# A nanobody at the surface of a CdiI immunity protein

The nanobody covers a helical face of its target, an adjoining loop and both ends of the chain. That target is a CdiI immunity protein domain-containing protein from Caproicibacter, possibly just one domain of it.

Target sequence: MRTLSEKAYLSMFYVIDAYYSVHPTDSVGSLLSDLSPFIFKDSISADPAAYDDFCDCFAKTAKGREVDDVDVGYQAAKSFLQFYNDEFGFELENLIRDFSYEDYKKAYHSLK

Starting nanobody: QVQLVESGGGLVQAGASLRLSCAASGSGLDGKYAQLGWYRQAPGKQRELVAAILVLSDVTNYADSVKGRFTISRDRAKNMVYLQMNSLKPEDTAVYYCNFIDFRSDDAEESWGQGTQVTVSS

Computed backbone of the complex, before any changes:
Amino acid sequence: MRTLSEKAYLSMFYVIDAYYSVHPTDSVGSLLSDLSPFIFKDSISADPAAYDDFCDCFAKTAKGREVDDVDVGYQAAKSFLQFYNDEFGFELENLIRDFSYEDYKKAYHSLK
Amino acid sequence: QVQLVESGGGLVQAGASLRLSCAASGSGLDGKYAQLGWYRQAPGKQRELVAAILVLSDVTNYADSVKGRFTISRDRAKNMVYLQMNSLKPEDTAVYYCNFIDFRSDDAEESWGQGTQVTVSS
């Protein structure tokens, strides 16, 4: 069963994957490799730290509540990308600027 | 439904190369929310990832044990997925499975082939 944080995470992943297919940079490619879902049996992200970091962003954005709200998911995704841009040296400025709310919403509502 | 049929397995000597093929068919293969991959299972062990490729972006992932030796690739027009295996070792001996994962479903629906045996002798 998919949790709200998993749904929000996968929606973010889809938008990044689509972005990369048109704008392939090494930084976004490396990020996608770490984010790739279902690579390992018991973790949603290929690098387990990535999903943990996303869940921290999601919890802060949702103020610790479980909310099925696409806007909360979208803001959590932007916070996650900003965090990775600032703290881990990923060059994500263009991705963050172009991180489409409409595409996120489409992905979010296509899941489930 | 997606159907997957592996081929190209066999018996080879250590150090040899082998290329596996997976013919994919059915509805959903052009889905943008999916991945294709190769897993393997040796006797008495659990099935493990070998390599995966995202359908939309072609971003790849590899198990550490095969990095630098194995390459996943695909032919989109023919719906084929390949695994080039170089510098084969006896520990690569396993049944190799092609798989397809659709992320859209609530529990990420998976399709698996029936597998092809690779045996690497010393």
């Amino acid at each position: 069963m998919r949790t709200l944080s998993e749904k929000a995470y996968l929606s973010m992943f889809y938008v990044i994957d689509a972005y990369y297919s048109v704008h392939p940079t090494d930084s976004v490619g490396s990020l996608l490799s770490d984010l790739s879902p279902f690579i390992f049996k018991d973790s949603i992200s290929a690098d387990p730290a990535a999903y943990d970091d996303f869940c921290d962003c999601f919890a802060k954005t949702a103020k610790g509540r479980e909310v099925d709200d696409v806007d909360v998911g979208y803001q959590a995704a932007k916070s996650f990308l900003q965090f990775y841009n600032d703290e881990f040296g990923f060059e994500l400025e263009n991705l963050i600027r172009d991180f489409s709310y409409e595409d996120y919403k489409k992905a979010y509502h296509s899941l489930k | 439904q997606v159907q997957l049929v592996e081929s190209g397995g066999g018996l080879v000597q250590a150090g040899a190369s082998l290329r596996l093929s997976c013919a994919a068919s059915g509805s959903g293969l052009d889905g943008k929310y999916a991945q294709l991959g190769w897993y393997r299972q040796a006797p008495g062990k659990q099935r493990e990832l070998v390599a995966a490729i995202l359908v939309l972006s072609d971003v790849t992932n590899y198990a550490d044990s095969v990095k630098g030796r194995f390459t996943i690739s695909r032919d989109r027009a023919k719906n084929m997925v390949y695994l080039q295996m170089n510098s084969l070792k006896p520990e690569d001996t396993a049944v190799y499975y092609c798989n397809f994962i659709d992320f859209r479903s609530d529990d990420a629906e998976e399709s698996w082939g029936q597998g092809t045996q690779v045996t690497v002798s010393s």

Every structure here is modelled, and every gain, loss or unchanged result is estimated by computation rather than measured. Residues are numbered sequentially along each chain, without an antibody numbering scheme. All edits are in the nanobody, and target residues are marked as such. Each mutant is built from and compared with the current lead, the best design so far.

## CDR1 and the base of CDR2

What does Tyr33Phe do in CDR1?

Prediction: The mutant is predicted to bind more tightly and becomes the current lead. Tyr33 rests against target Tyr14, whereas Phe33 also reaches target Leu10 and Phe13. Removing the hydroxyl plausibly lets the ring settle into this nonpolar helical patch. Elsewhere, the nanobody's Arg104 trades a backbone hydrogen bond with target Lys112 for packing against target Leu111.

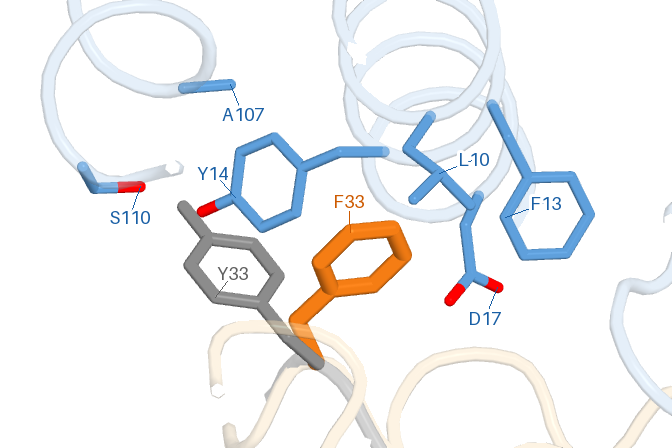
Tyr33Phe near target Leu10, Phe13 and Tyr14, with the old side chain in gray, the new one in orange and target residues in blue. Only one of the repeated predictions is pictured each time, with dashes for its possible hydrogen bonds; the description keeps to bonds found in a majority of the models.

How does Ala52Val fare in CDR2?

Prediction: Predicted affinity decreases, so Ala52 stays. Alanine only grazes target Ile39, while valine packs against it. The added contact does not explain the loss, though a branched side chain may crowd this spot.

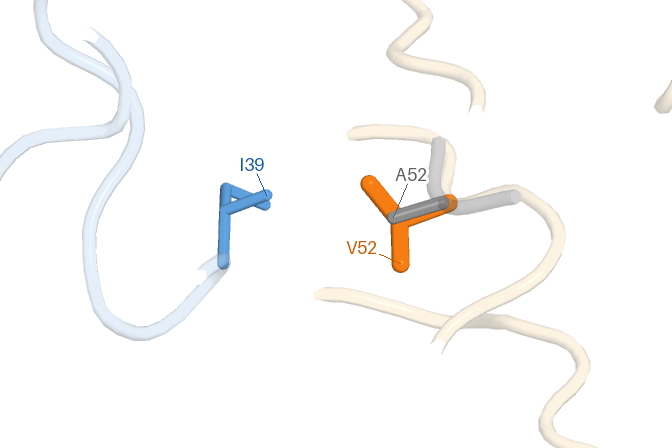
Ala52Val beside target Ile39.

What about Ala52Asp at the same position?

Prediction: This mutant is predicted to bind far more weakly and is dropped. Aspartate leaves target Ile39 and only brushes target Ser36. The nanobody's Leu49 shifts from target Ile39 to Phe38, and its Asn61 loses a hydrogen bond to the backbone of target Ser33. Both replacements suggest limited room, and aspartate probably adds the cost of an unpaired charge near a nonpolar loop.

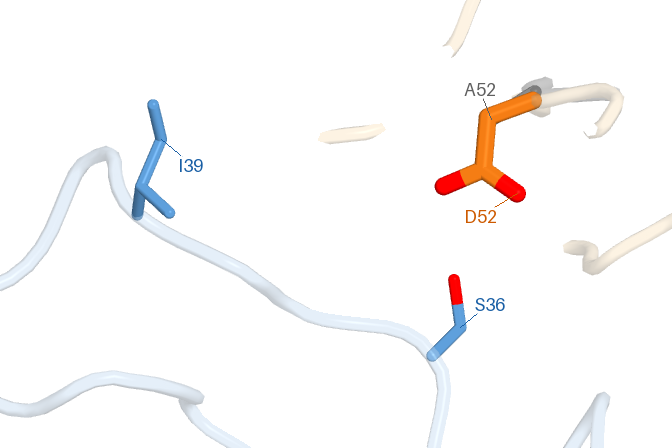
Ala52Asp with target Ser36 and Ile39.

## CDR2 on the helices, CDR3 at the chain ends

What follows from Ser105Thr in CDR3?

Prediction: Predicted affinity is essentially unchanged, and the edit is not kept. Both residues hydrogen-bond to target Arg2 through their backbone, an interaction that an extra methyl group would be expected to leave alone.

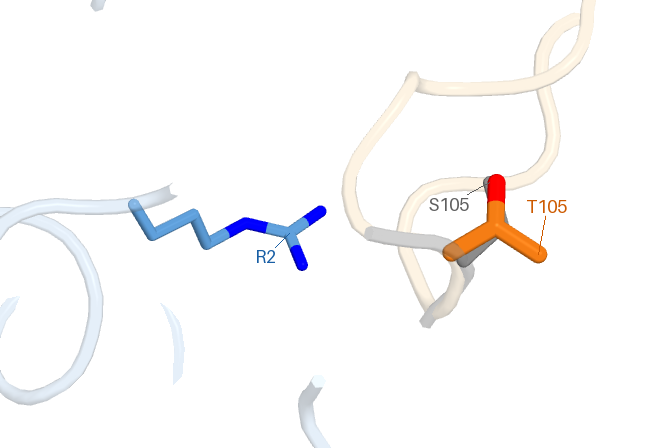
Ser105Thr next to target Arg2.

How do Leu56His and Val59Met act together in CDR2?

Prediction: The pair is predicted to bind more weakly, leaving the current lead in place. Leu56 lies against target Tyr14 and Asp17, while histidine keeps Asp17 but exchanges Tyr14 for Ala18. Met59 meets the same target residues as valine: Tyr20, Leu32 and Ser33. Lost nonpolar packing at 56 or extra bulk at 59 could be responsible, but the effects cannot be separated.

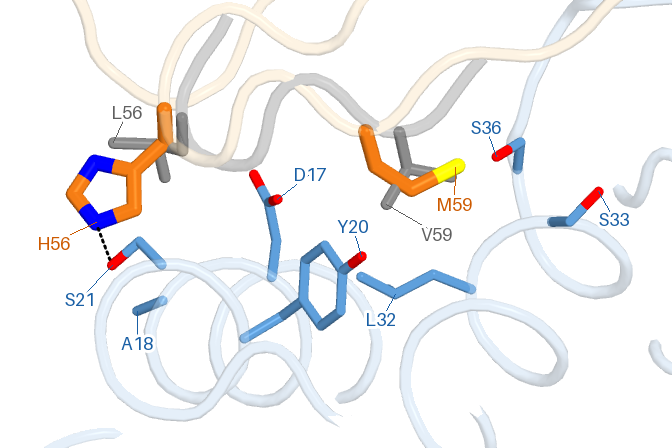
Leu56His and Val59Met among target Asp17, Ala18, Tyr20, Leu32 and Ser33.

What is the effect of Leu56Ile?

Prediction: Predicted affinity increases, and Ile56 joins the current lead. Like leucine, it packs against target Tyr14 and Asp17. Elsewhere, the nanobody's Arg104 gains a hydrogen bond to target Ser110, and its Gln46 loses one to target Lys41. These contacts offer no clear explanation, although isoleucine's branching nearer the backbone may fit the helix surface better.

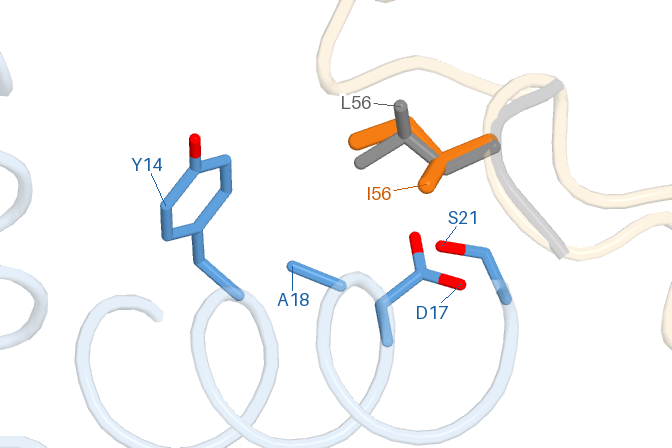
Leu56Ile near target Tyr14 and Asp17.

How does CDR3 respond to Phe103Leu?

Prediction: The mutant is predicted to bind about as tightly as the current lead and is not adopted. Leucine preserves both the packing against target Pro37 and Phe38 and the backbone hydrogen bond to target Arg2. Despite some reshuffling elsewhere, this loop seems to accept a sizeable nonpolar side chain with or without a ring.

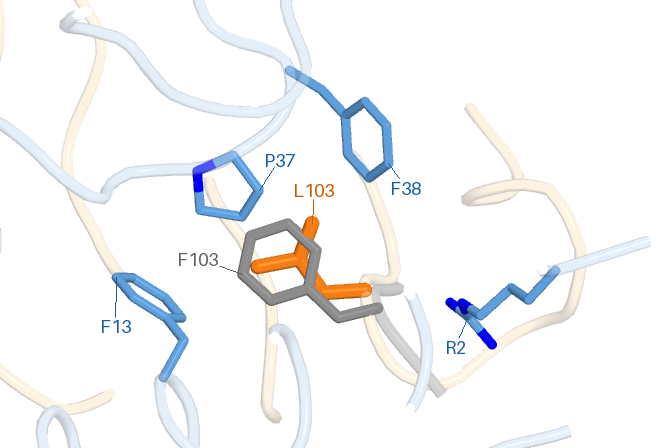
Phe103Leu with target Arg2, Pro37 and Phe38.

What happens when Phe103Leu is paired with Ser105Asp?

Prediction: Tighter binding is predicted, and both edits are carried forward. Positions 103 and 105 give up their backbone hydrogen bonds to target Arg2. Leu103 still covers target Pro37 and Phe38, while Asp105 packs against target Lys112 and forms a salt bridge with it. Since Phe103Leu alone is neutral, this pairing of opposite charges is the likely source of the gain, at least alongside Leu103.

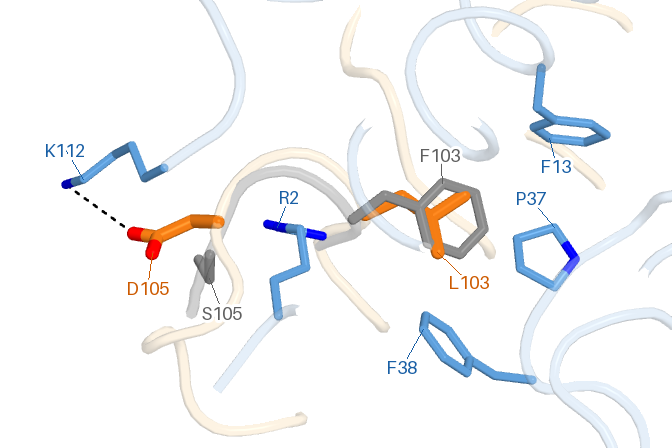
Phe103Leu and Ser105Asp with target Arg2, Pro37, Phe38 and Lys112.

## Around target Asp17 and Arg2

What comes of combining Ser57Gly in CDR2 with Asp106Glu in CDR3?

Prediction: Predicted affinity decreases sharply, and neither edit is kept. Ser57 hydrogen-bonds to target Asp17 through both backbone and hydroxyl, and rests on target Tyr20. Glycine retains only the backbone bond. Glu106 keeps aspartate's contacts with target Met1 and Arg2 but loses the backbone hydrogen bond to target Lys112. This mutant alone cannot tell us which loss matters.

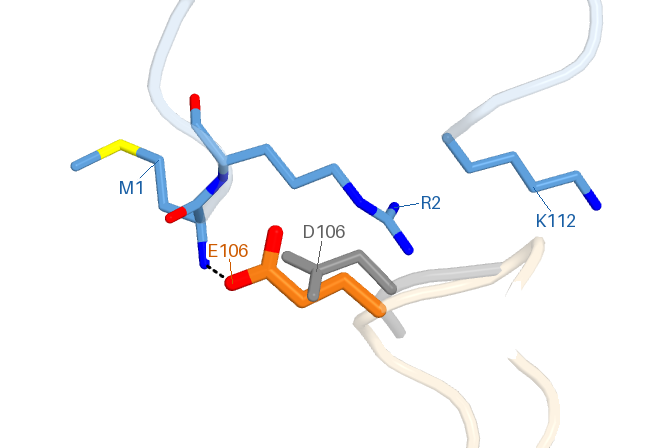
Asp106Glu with target Met1, Arg2 and Lys112.

Where does Ser57Asp lead?

Prediction: The mutant is predicted to bind much more weakly and is set aside. Its placement on the target is too uncertain to describe new contacts. A reasonable inference is that swapping a hydroxyl donor for a carboxylate removes the side-chain hydrogen bond to target Asp17 and brings like charges together.

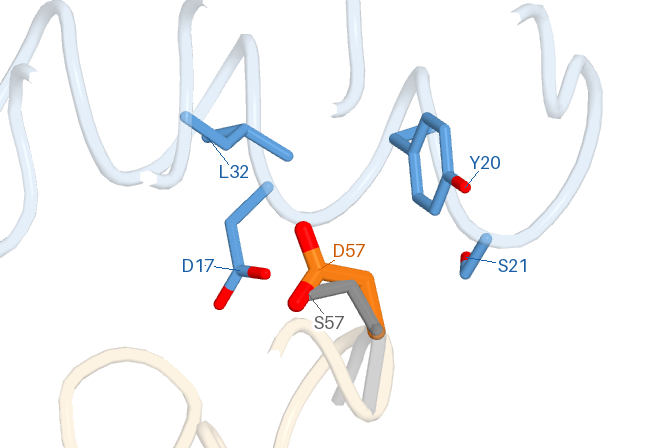
Ser57Asp laid onto the earlier design's pose, near target Asp17 and Tyr20.

What does Asp106Glu do on its own?

Prediction: Predicted affinity holds roughly steady, so Asp106 remains. Glutamate still packs against target Met1 and Arg2. It gains a salt bridge with Arg2 but loses hydrogen bonds to the backbones of target Met1 and Lys112, apparently an even trade. This points to Ser57Gly as the main cause of the earlier pair's large decrease.

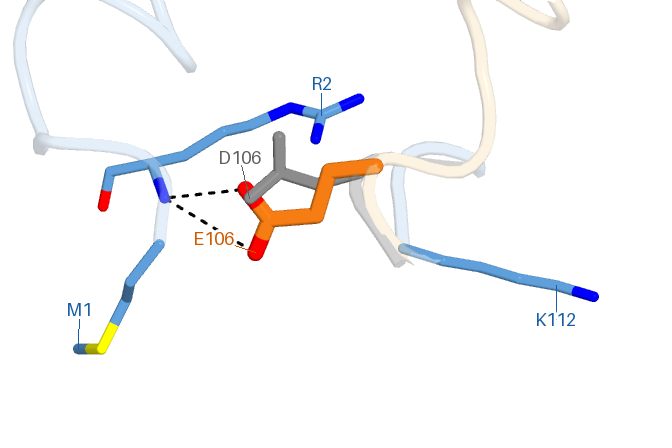
Asp106Glu alone, beside target Met1, Arg2 and Lys112.

## The nonpolar surface and its edges

How does Phe33Leu play out in CDR1?

Prediction: A large decrease in affinity is predicted, and Phe33 stays. In the current lead, its ring touches target Phe13, Tyr14 and Leu111. Leucine keeps Phe13 and Tyr14 and picks up target Leu10 and Phe38, but loses Leu111. CDR3 also gives up some packing at the target's chain ends. A broad, flat ring may bridge the helix and the C-terminal region in a way that leucine cannot.

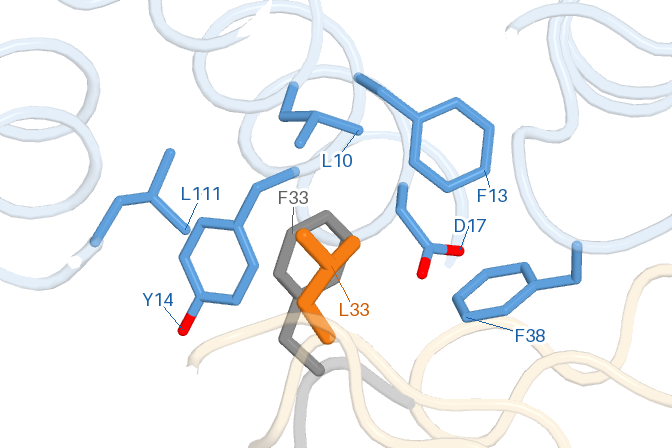
Phe33Leu among target Leu10, Phe13, Tyr14, Phe38 and Leu111.

What do Leu54Phe in CDR2 and Arg104Asn in CDR3 produce?

Prediction: Predicted affinity decreases, and the pair is discarded. Leu54 touches target Phe13, while phenylalanine also extends to target Ser36, Pro37 and Ile39. Asn104 keeps arginine's backbone bonds and its contact with target Leu111, but hydrogen-bonds to target Ser110 instead of packing against it. Meanwhile, the nanobody's Ser57 loses its backbone bond to target Asp17 and its contact with target Tyr20. A disturbed CDR2 may outweigh the new contacts, though neither edit is tested alone.

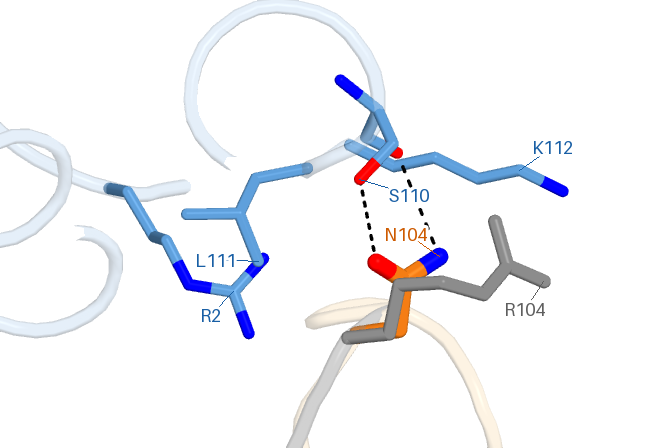
Arg104Asn with target Arg2, Ser110, Leu111 and Lys112.

What results from Phe33Met together with Ile56Val?

Prediction: The mutant is predicted to bind far more weakly and goes no further. Methionine keeps target Tyr14 and Leu111 but exchanges target Phe13 for Leu10. The shorter valine keeps target Asp17 and loses Tyr14. The nanobody's Ser57 and Thr60 also lose backbone hydrogen bonds to target Asp17 and Ser33, respectively. Both edits may loosen the fit against the helices, and their shares are unknown.

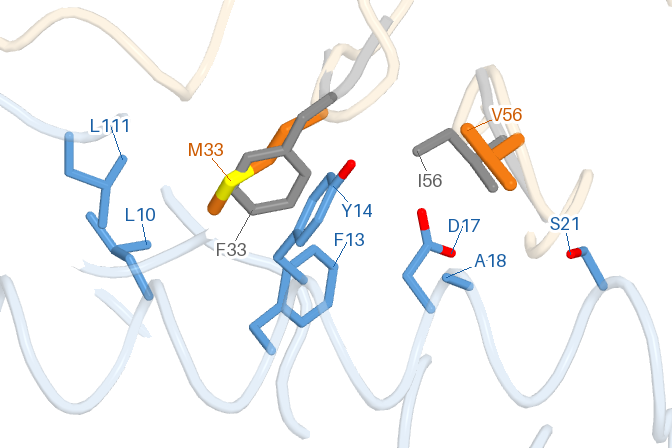
Phe33Met and Ile56Val near target Leu10, Phe13, Tyr14, Asp17 and Leu111.

What is the outcome of Gln35Arg in CDR1?

Prediction: Little change in affinity is predicted, and Gln35 is retained. Glutamine skims target Pro37, Phe38 and Ile39. Arginine hydrogen-bonds to the backbones of Pro37 and Phe38 and packs against Ile39, while the nanobody's Gln46 loses its bond to target Lys41. The cost of taking a charged group out of water may offset the new bonds.

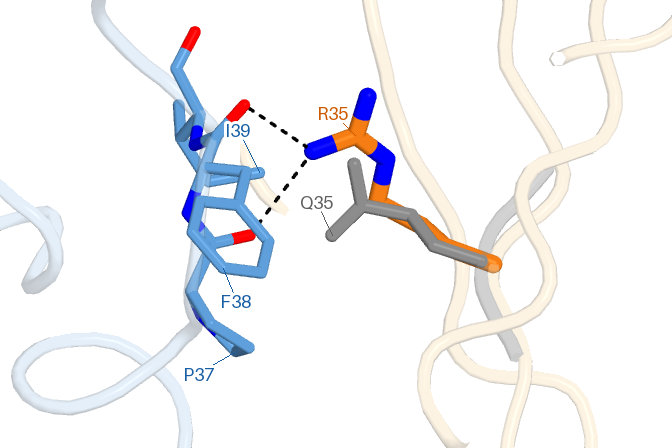
Gln35Arg beside target Pro37, Phe38 and Ile39.

How do Phe33Tyr and Leu103Val behave together?

Prediction: Predicted affinity decreases steeply, so the current lead stands. Tyrosine keeps target Tyr14 and Leu111 but trades target Phe13 for Phe38. Valine retains target Phe38 and no longer reaches Pro37, and the nanobody's Ser57 loses its backbone bond to target Asp17. The result agrees with the earlier preference for phenylalanine over tyrosine, but the shorter side chain at 103 may contribute too.

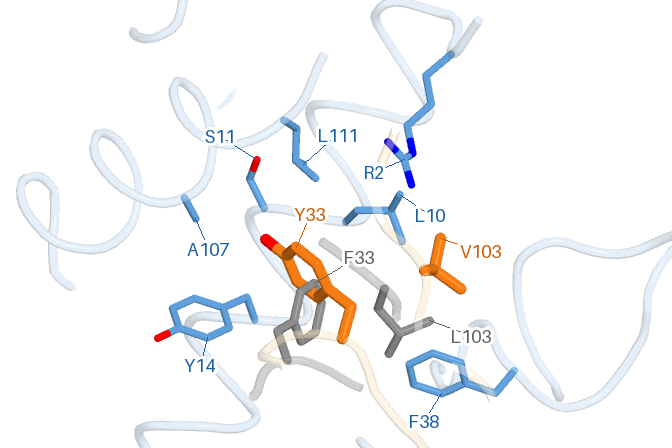
Phe33Tyr and Leu103Val with target Leu10, Tyr14, Phe38 and Leu111.

## The interface as a whole

The best design overall carries Tyr33Phe, Leu56Ile, Phe103Leu and Ser105Asp. It is predicted to bind far more tightly than the starting nanobody, and its interface is modelled with confidence.

Final nanobody: QVQLVESGGGLVQAGASLRLSCAASGSGLDGKFAQLGWYRQAPGKQRELVAAILVISDVTNYADSVKGRFTISRDRAKNMVYLQMNSLKPEDTAVYYCNFIDLRDDDAEESWGQGTQVTVSS

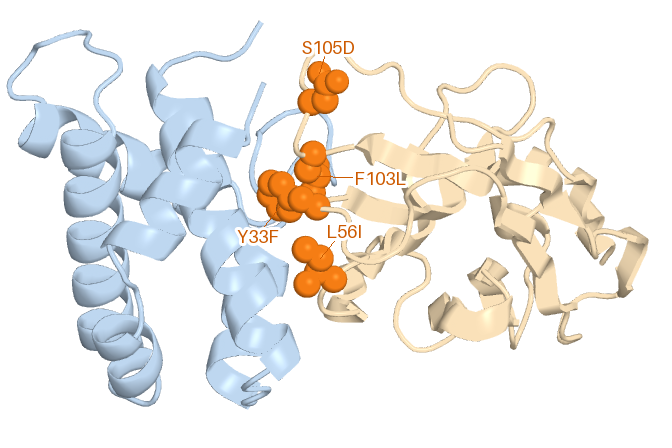
The whole final complex, with the target in pale blue, the nanobody in pale orange and side chains that differ from the start as orange spheres.

On the target's helical face, the predictions favor phenylalanine at nanobody position 33, against target Phe13, Tyr14 and Leu111. They also favor isoleucine at 56 and serine at 57, whose small hydroxyl donor suits target Asp17. The nanobody's Leu54, Val59, Thr60 and Asn61 complete this part of the interface, though none is varied alone.

At the target's loop and chain ends, the predictions favor a small alanine at nanobody position 52 and accept leucine or phenylalanine at 103, over target Pro37 and Phe38. Aspartate at 105 complements target Lys112, and either aspartate or glutamate serves at 106, beside target Arg2. Between 103 and 105, the nanobody's Arg104 links both ends of the target chain through its backbone.

The predictions argue against adding a hydroxyl to the ring at 33 or removing that ring, against extra bulk or negative charge at 52, and against aspartate or, probably, glycine at 57. They favor a side chain whose shape and charge match its site, since extra contacts alone often bring no predicted gain.